Designing a minibinder for a DUF7793 protein from Cryomorpha ignava

Target, a DUF7793 domain-containing protein: MKLRSIFDRMKKQRLTDTNFEFHLDDRGFYYLRLKEGEEFNMKDIKNINLFILENRDSFQKPFLIEFGYGSTISDGVQEHLTNSANRFSTADAILISTYAHQLIAKFYIRHYKPTKPTKIFESIFEALEWIEKQG

Starting binder, 68 residues: MSEEQRKELERLERKAVALDKESLKFAGDVIKAKRNGDSEERIQFYKDEYRRAADKLDATEARIKEIR

Modelled complex:
């Protein structure tokens, strides 16, 4: 492996766009943060999955998913959540600070009954503690 | 929206669900191939198939948005 390829790989440890940020945290979980007031779309899921597939160690890890204030998900993402599980996720910690987002997320969890550990948090510290217990 | 547009929308929505499932199948194939120690060539084949299905889904979602 050329030295430049190593630096390029290090530079691509974080995927950033206008509406989200995504990286593999050194503690061994994926951190997806939806930015304030922005919409998350199916193309973003594609780009995140392609970013994960460039990882040469292990693909499957817990997810910390943070909803920024006023962030939304498209109809396509909602449909995706009803039809399939994220193949790269072993557990989902959903970090939500607004009451409206919490109600929506609890409603979805109750109706779609995720097949993997899934929990909603208001505190990043509680979410991280829970993620560590999921392995 | 015309009846013809409504029928096309329903067809595209079914296509999007199928493409989503197909892309996720290939993502699973990558995971299994890596775990099984398959060749990098085979792993890359599944990555390429994932990208192809996901790109088709992108195009399908764009067409759905145009009709809605």
């Amino acid at each position: 492996m050329k030295l430049r390829s190593i630096f390029d790989r290090m530079k691509k440890q974080r995927l950033t766009d206008t509406n989200f940020e995504f990286h593999l945290d050194d503690r061994g979980f994926y951190y997806l943060r939806l930015k304030e007031g922005e919409e998350f779309n199916m193309k973003d899921i594609k780009n995140i999955n392609l970013f994960i597939l460039e990882n040469r160690d292990s693909f499957q890890k817990p997810f910390l998913i943070e909803f920024g204030y006023g962030s939304t998900i498209s109809d396509g993402v909602q449909e995706h959540l009803t039809n399939s599980a994220n193949r790269f996720s072993t557990a989902d910690a959903i970090l939500i600070s607004t009451y409206a987002h919490q109600l929506i997320a609890k409603f979805y969890i109750r109706h779609y009954k995720p097949t993997k550990p899934t929990k909603i948090f208001e505190s990043i510290f509680e979410a991280l503690e829970w993620i560590e217990k999921q392995g | 929206m015309s009846e013809e547009q409504r029928k096309e929308l329903e067809r595209l929505e079914r296509k999007a669900v199928a493409l989503d499932k197909e892309s996720l199948k290939f993502a699973g194939d990558v995971i299994k191939a890596k775990r099984n120690g398959d060749s990098e060539e085979r792993i890359q084949f599944y990555k390429d198939e994932y990208r192809r299905a996901a790109d088709k889904l992108d195009a399908t979602e764009a067409r759905i948005k145009e009709i809605r």

The binder lays two helices across the target. On helix 1, Asp20 hydrogen-bonds to target His80, while Ala27, Val30 and Ile31 cover a hydrophobic patch formed by target Leu53, Phe59 and Phe88. On helix 2, Tyr50 rests against target Asn49, Leu50 and Leu53, and Asp55 and Asp58 form salt bridges with target Lys46. None of these binders has been made or tested, so all structures and binding effects are predictions.

1. Which is predicted to bind more tightly, D20N+K34D+Y50M+R51I or the starting design? Prediction: The starting design, by far, and it stays as the incumbent. The variant cannot be placed reliably on the target. It gives up the Tyr50 ring, the charge beside target His80, and the Lys34 side chain that reaches the backbone of target Arg56. Any of these losses could matter.

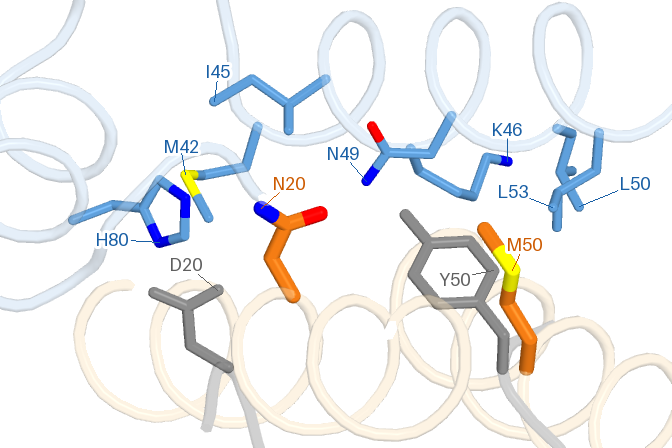
Y50M and D20N, with old side chains gray, new ones orange and target residues blue, including Asn49, Leu50, Leu53 and His80. Dashes in these pictures mark polar contacts in a single prediction; a bond that most other predictions lack is treated as absent in the text.

2. Does K47L+L57Y improve binding? Prediction: Yes, greatly, and both substitutions carry forward. On helix 2, Leu57 only grazes target Met42, whereas the larger Tyr57 packs against both Met42 and Lys46. Binder Leu47 keeps contact with target Leu53 but cannot make lysine's hydrogen bond to its backbone. Elsewhere, binder Asp20 and Ser23 gain polar contacts with target Lys46, while some helix 1 packing is lost. Fuller packing by the ring is a plausible reason for the gain, though neither substitution is tried alone.

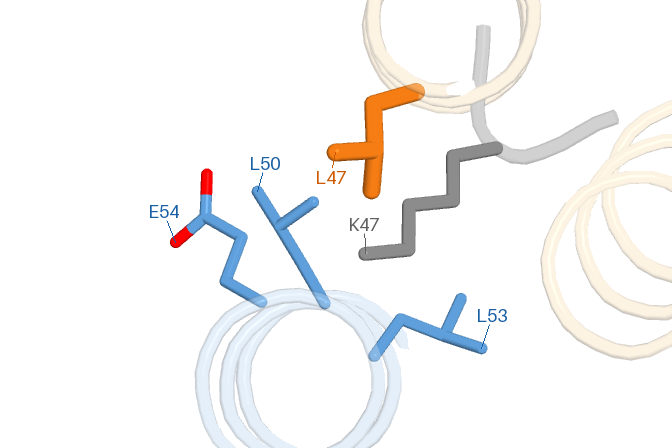
K47L beside target Leu50, Leu53 and Glu54.

3. If we introduce A27S+L47Q+Y50F+Y57R, should the binder improve? Prediction: No, expect a steep decline. No dependable binding mode emerges. Binder Ala27 and Leu47 both touch target Leu53 in the incumbent, and polar replacements may suit that leucine poorly. The design also loses the Tyr57 ring and the Tyr50 hydroxyl, which in the incumbent bonds to the backbone of target Lys46.

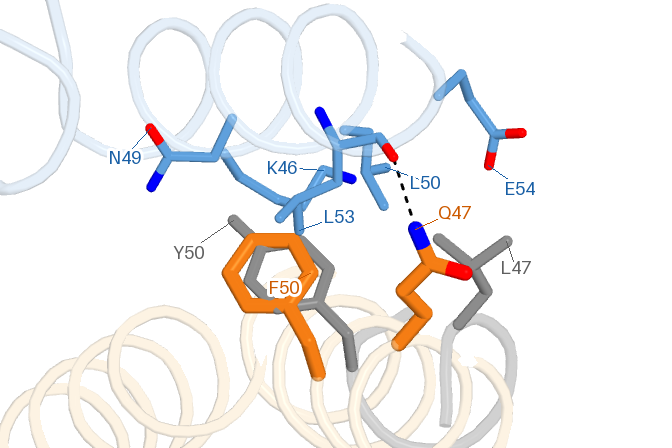
Y50F and L47Q near target Lys46, Asn49, Leu50 and Leu53.

4. Compare D20E+V30I+I31P+Y50F with the incumbent: which should bind more tightly? Prediction: The incumbent, by a wide margin. The variant's placement is uncertain, but proline is a natural suspect. It lacks the backbone NH that a helix uses for hydrogen bonding, and it replaces Ile31, which nestles among target Leu53, Phe59, Arg87 and Phe88.

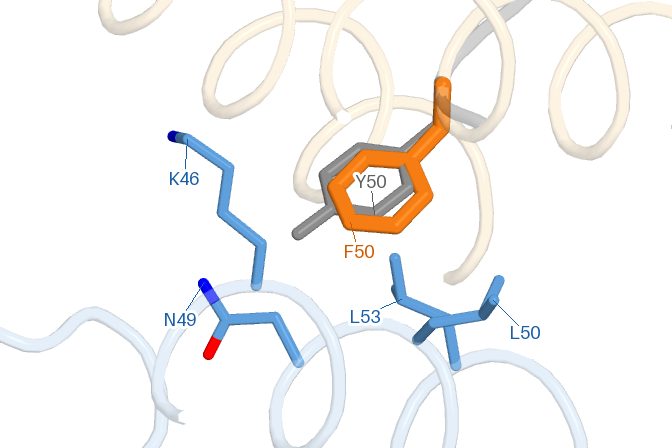
Y50F laid onto the incumbent's pose, with target Lys46, Asn49, Leu50 and Leu53.

5. Is D20K+L47R+Y50T+R51I an improvement? Prediction: No, a large regression. The complex is too uncertain to read, so the old contacts are the only guide. Binder Asp20 pairs with target Lys46, and a lysine there would bring like charges together. R51I removes a salt bridge to target Glu54, and threonine at 50 is probably too short to cover target Leu50 and Leu53.

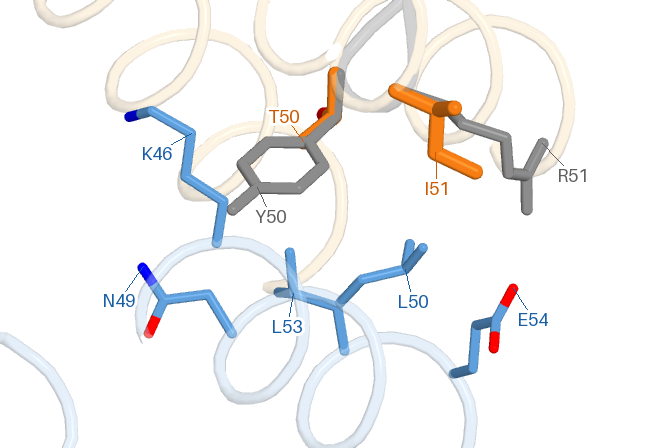
Y50T and R51I overlaid on the incumbent's pose, near target Leu50, Leu53 and Glu54.

6. Should we expect L47D+Y57F to help? Prediction: No, expect much weaker binding. The variant finds no clear position on the target. Phe57 retains a ring that could meet target Met42 and Lys46, whereas Asp47 puts a carboxylate where leucine lay against target Leu53. The aspartate looks the harsher change, although the missing hydroxyl at 57 may also count.

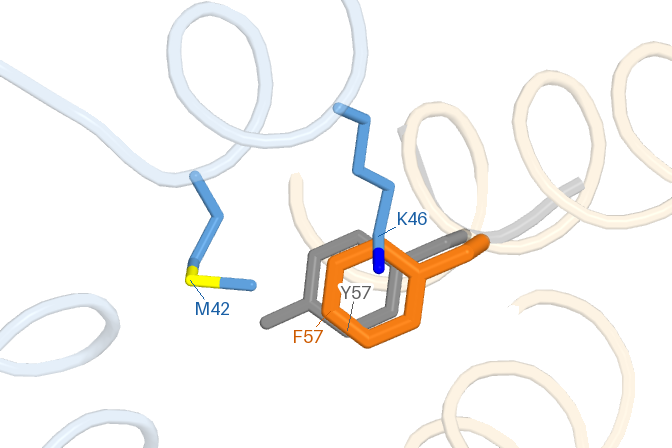
Y57F laid onto the incumbent's pose, with target Met42 and Lys46.

7. Between D20E+I31M and the incumbent, which is the tighter binder? Prediction: The incumbent, by far. Binder Glu20 keeps the hydrogen bond to target His80 but loses the salt bridge to target Lys46, which also parts from binder Ser23. Met31 still meets target Phe59, Arg87 and Phe88, but no longer Leu53. Despite new hydrogen bonds elsewhere, the longer, more flexible side chains seem to fit less well as a pair.

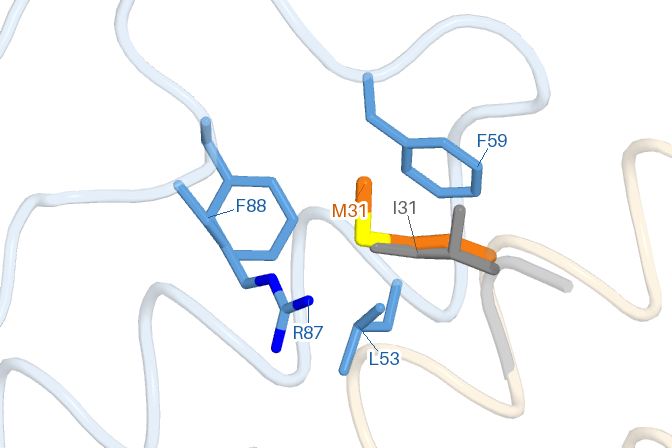
I31M among target Leu53, Phe59, Arg87 and Phe88.

8. Does K34M+L47K+A54T+Y57L improve on the incumbent? Prediction: No, it falls far behind. Its new contacts cannot be assigned with confidence. Methionine cannot reproduce the hydrogen bonds from binder Lys34 to the backbone of target Leu53 and Arg56. Beside target Lys46, the binder loses the Tyr57 ring and trades Ala54 for a branched residue less suited to a helix.

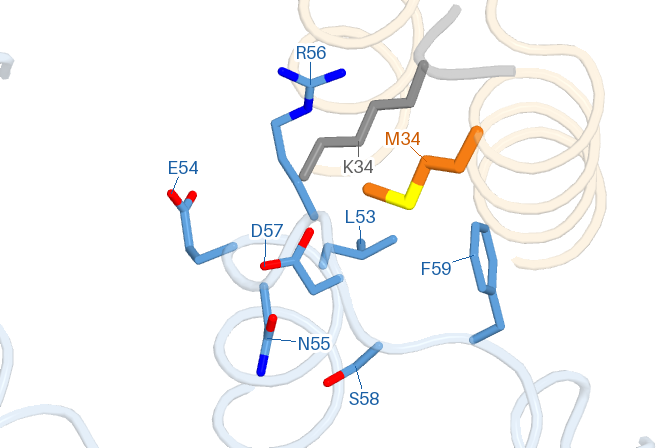
K34M beside the target stretch from Leu53 to Phe59.

9. If we make Y50T+Y57V, should binding strengthen? Prediction: No, expect a sharp drop. No convincing complex forms in the model. Binder Tyr50 covers target Leu50 and Leu53, and Tyr57 covers target Met42 and Lys46. Two short, beta-branched replacements probably leave these surfaces underpacked and may also weaken helix 2.

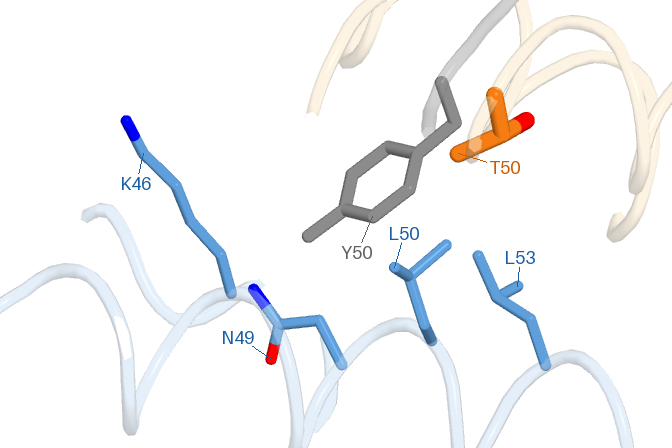
Y50T with target Lys46, Asn49, Leu50 and Leu53.

10. Which holds the target more tightly, Y50Q+R51D or the incumbent? Prediction: The incumbent, by a large margin. How the variant would sit is unresolved. Glutamine offers target Leu50 and Leu53 a polar amide in place of a broad ring, and aspartate at binder position 51 could turn the salt bridge with target Glu54 into a repulsion.

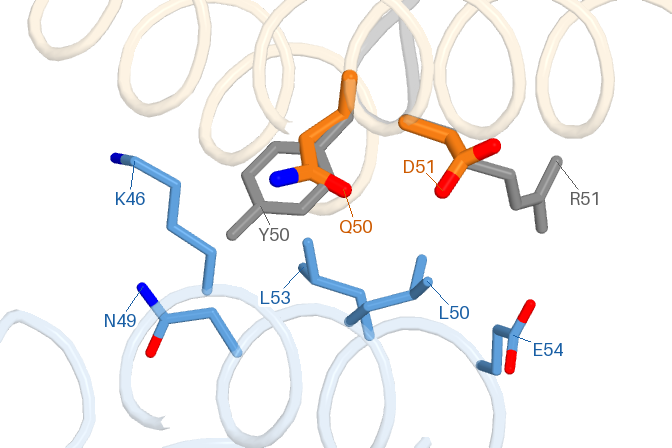
Y50Q and R51D overlaid on the incumbent's pose, near target Leu50, Leu53 and Glu54.

11. Does L24S+K25R+L47K+A62D represent an improvement? Prediction: Yes, a large one, and this design becomes the incumbent. On helix 1, Ser24 gives up leucine's packing against target His80 but adds a hydrogen bond to target Arg87 alongside the existing backbone one. Arg25 brushes that same arginine, where Lys25 had no lasting contact. The restored Lys47 exchanges packing against target Leu53 for a hydrogen bond to its backbone, and position 62 stays off the interface.

Binder Lys21, Ala27 and Val30 also gain packing against target Asn83, Phe88 and Phe59 respectively, while Asp20 and Ser23 release target Lys46. Helix 1 may be better seated, but the credit belongs to the substitutions as a group.

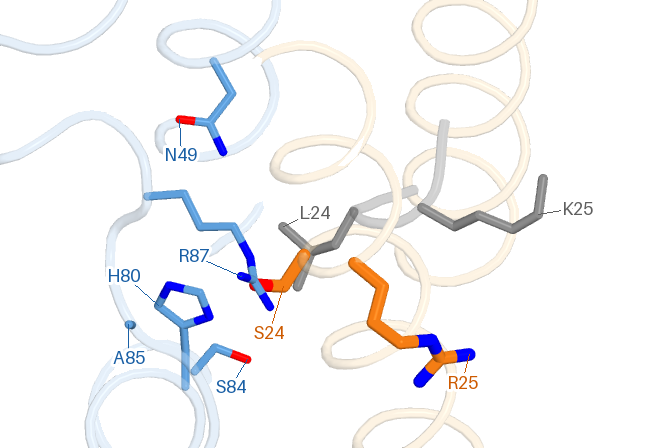
L24S and K25R near target His80, Ser84 and Arg87.

12. Would R25V+E61P be expected to improve the binder? Prediction: No, expect a large decline. Binder Arg25 and Glu61 only skim target Arg87 and Gly76 respectively, and their replacements make no steady contact. Binder Asp58 also loses a salt bridge to target Lys43, and Lys34 its packing against target Asp57. Proline may distort helix 2, though the valine could contribute too.

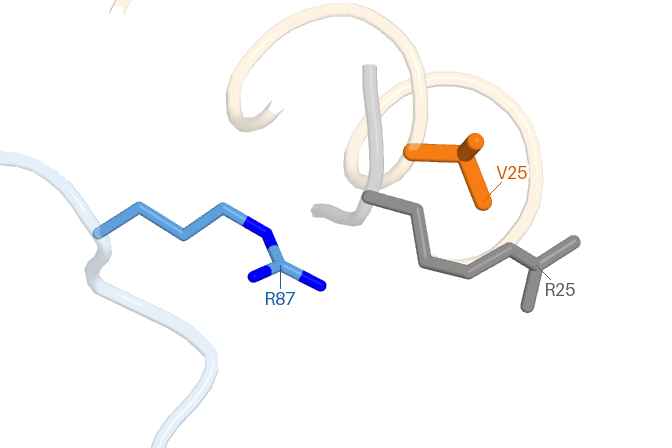
R25V beside target Arg87.

13. Compare A27E+I31L with the incumbent: which binds better? Prediction: The incumbent, by far. Binder Glu27 keeps alanine's contact with target Phe88 and adds a hydrogen bond to target Asn49 and a salt bridge to Arg87. However, Leu31 loses target Gln60, Val17 leaves target Glu79, and Asp20 switches from target His80 to Lys46. The new polar contacts may come at the cost of the fit along helix 1.

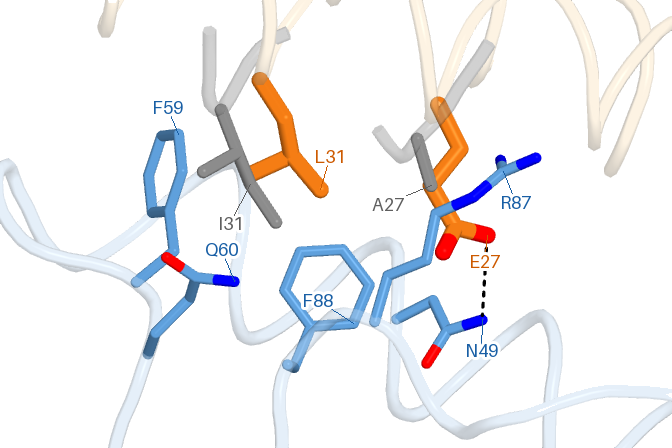
I31L and A27E with target Asn49, Phe59, Gln60, Arg87 and Phe88.

14. Is binding improved by Y50W+D58N? Prediction: No, it is much worse. The model yields no trustworthy arrangement. Tryptophan may be too bulky for the space Tyr50 fills beside target Asn49, Leu50 and Leu53. Neutral Asn58 also cannot keep aspartate's salt bridges to target Lys43 and Lys46.

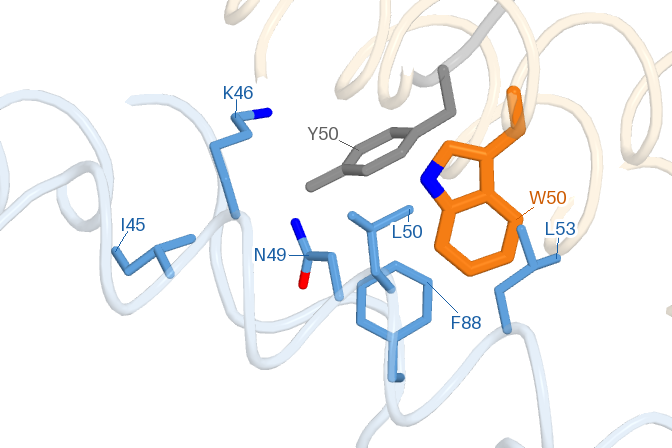
Y50W among target Ile45, Asn49, Leu50, Leu53 and Phe88.

15. If we introduce A27I+Y50F, should we expect a gain? Prediction: No, expect no meaningful change, and the incumbent stays. Binder Phe50 loses the hydrogen bond to target Asn49 but preserves the ring's packing. Ile27 reaches target Asn49 and Arg87 as well as Phe88. Either both changes are minor, or the added packing offsets the lost bond.

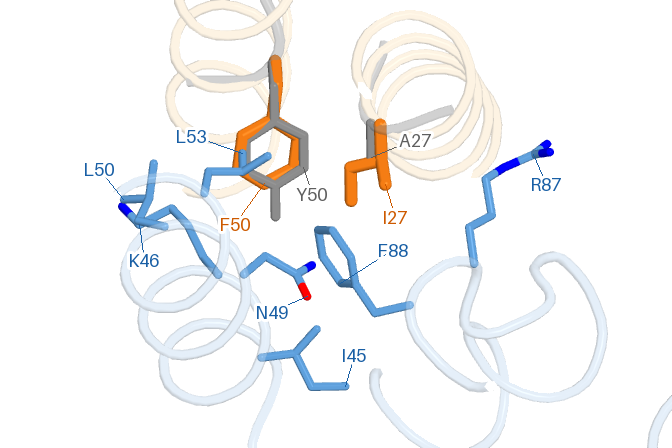
Y50F and A27I near target Asn49, Leu50, Leu53, Arg87 and Phe88.

16. Which should bind more tightly, V30Q+E61T or the incumbent? Prediction: The incumbent, by a long way. The variant has no well-defined placement. Binder Val30 sits against target Leu53 and Phe59, where a glutamine amide would probably be costly to bury. Glu61 has little contact to lose, but threonine there may weaken helix 2.

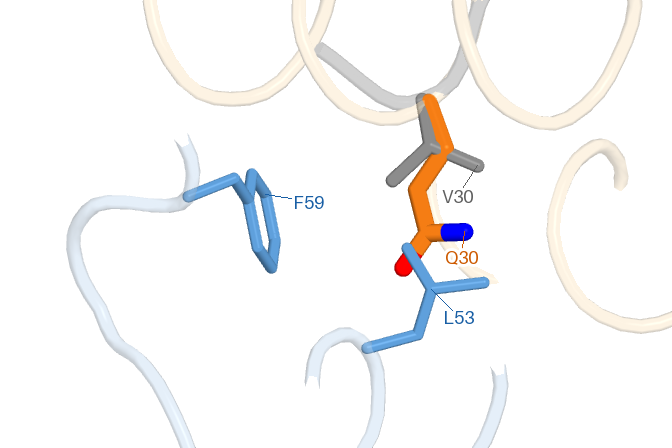
V30Q laid onto the incumbent's pose, with target Leu53 and Phe59.

17. Does D20H+S24T+I31N+D58A make a better binder? Prediction: No, a severe regression. With no reliable complex to inspect, the cause stays open. Asn31 would put a polar group against target Phe59 and Phe88, and Ala58 cannot pair with target Lys43 or Lys46. The other substitutions alter the hydrogen-bond partners of target His80 and Arg87.

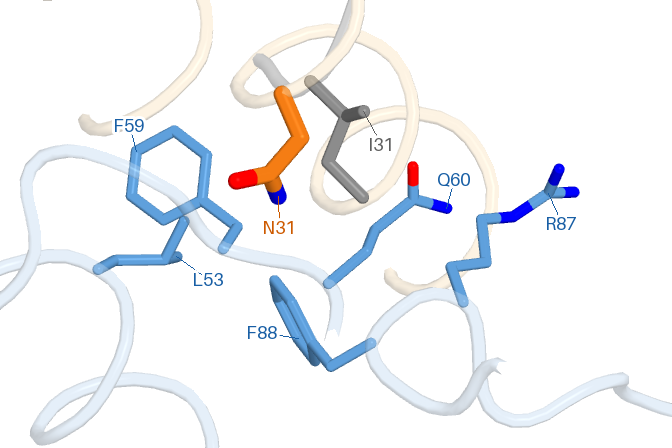
I31N overlaid on the incumbent's pose, near target Phe59, Gln60, Arg87 and Phe88.

18. Should the binder improve with R25L+Y50F? Prediction: No, expect a large decline. Binder Leu25 grazes target Arg87 much as arginine does, and Phe50 keeps its packing while losing the hydrogen bond to target Asn49. These contacts do not explain so large a drop. Since Y50F is tolerated alongside A27I in design 15, losing Arg25 may matter, or Phe50 may need Ile27 to compensate.

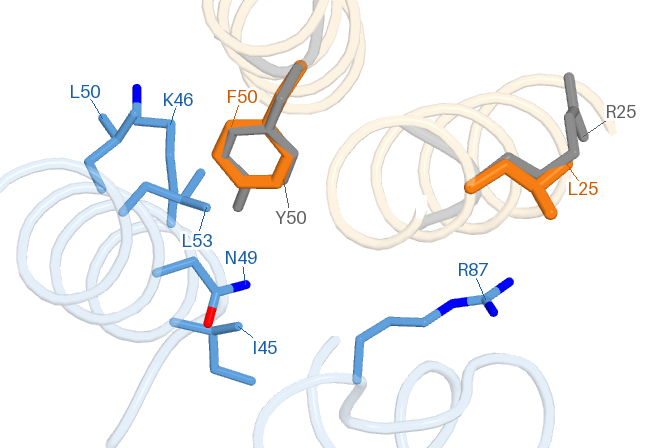
Y50F and R25L with target Asn49, Leu50, Leu53 and Arg87.

The best overall is design 11, which differs from the start by L24S+K25R+L57Y+A62D and is predicted to bind far better, with a confidently modelled interface.

Final sequence: MSEEQRKELERLERKAVALDKESSRFAGDVIKAKRNGDSEERIQFYKDEYRRAADKYDATEDRIKEIR

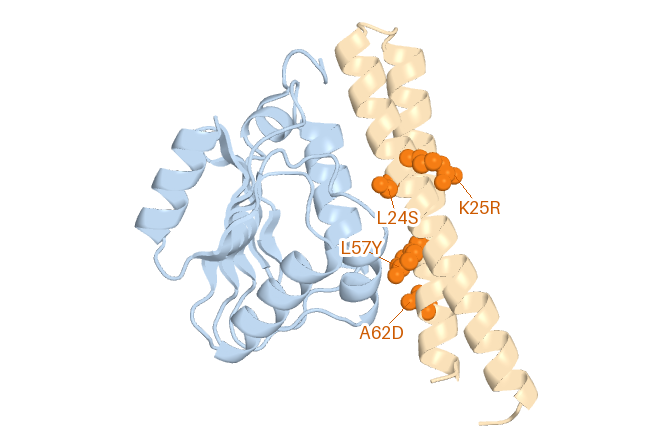
The final complex, with the target pale blue, the binder pale orange and the side chains that differ from the start as orange spheres.

On helix 1, the predictions favor nonpolar side chains at 27, 30 and 31 over target Leu53, Phe59 and Phe88. Short hydrogen-bonding residues lie beside them, Asp20 for target His80 and Ser24 for target Arg87. Arg25 seems worth keeping despite its slight contact, as does Lys34 next to target Phe59.

On helix 2, they favor Tyr50 against target Asn49, Leu50 and Leu53, Tyr57 against target Met42, and acidic residues at 55 and 58 for target Lys46, with Asp58 also reaching Lys43. Phenylalanine at 50 holds level only in the design with Ile27, and both leucine and lysine at 47 appear in improved designs.

The predictions disfavor designs with proline in either helix, small or nonaromatic replacements for the tyrosines at 50 and 57, polar residues over the hydrophobic patch, or replacements for Asp20 and Asp58. Every design changes several residues at once, so each of these preferences is an inference from combinations.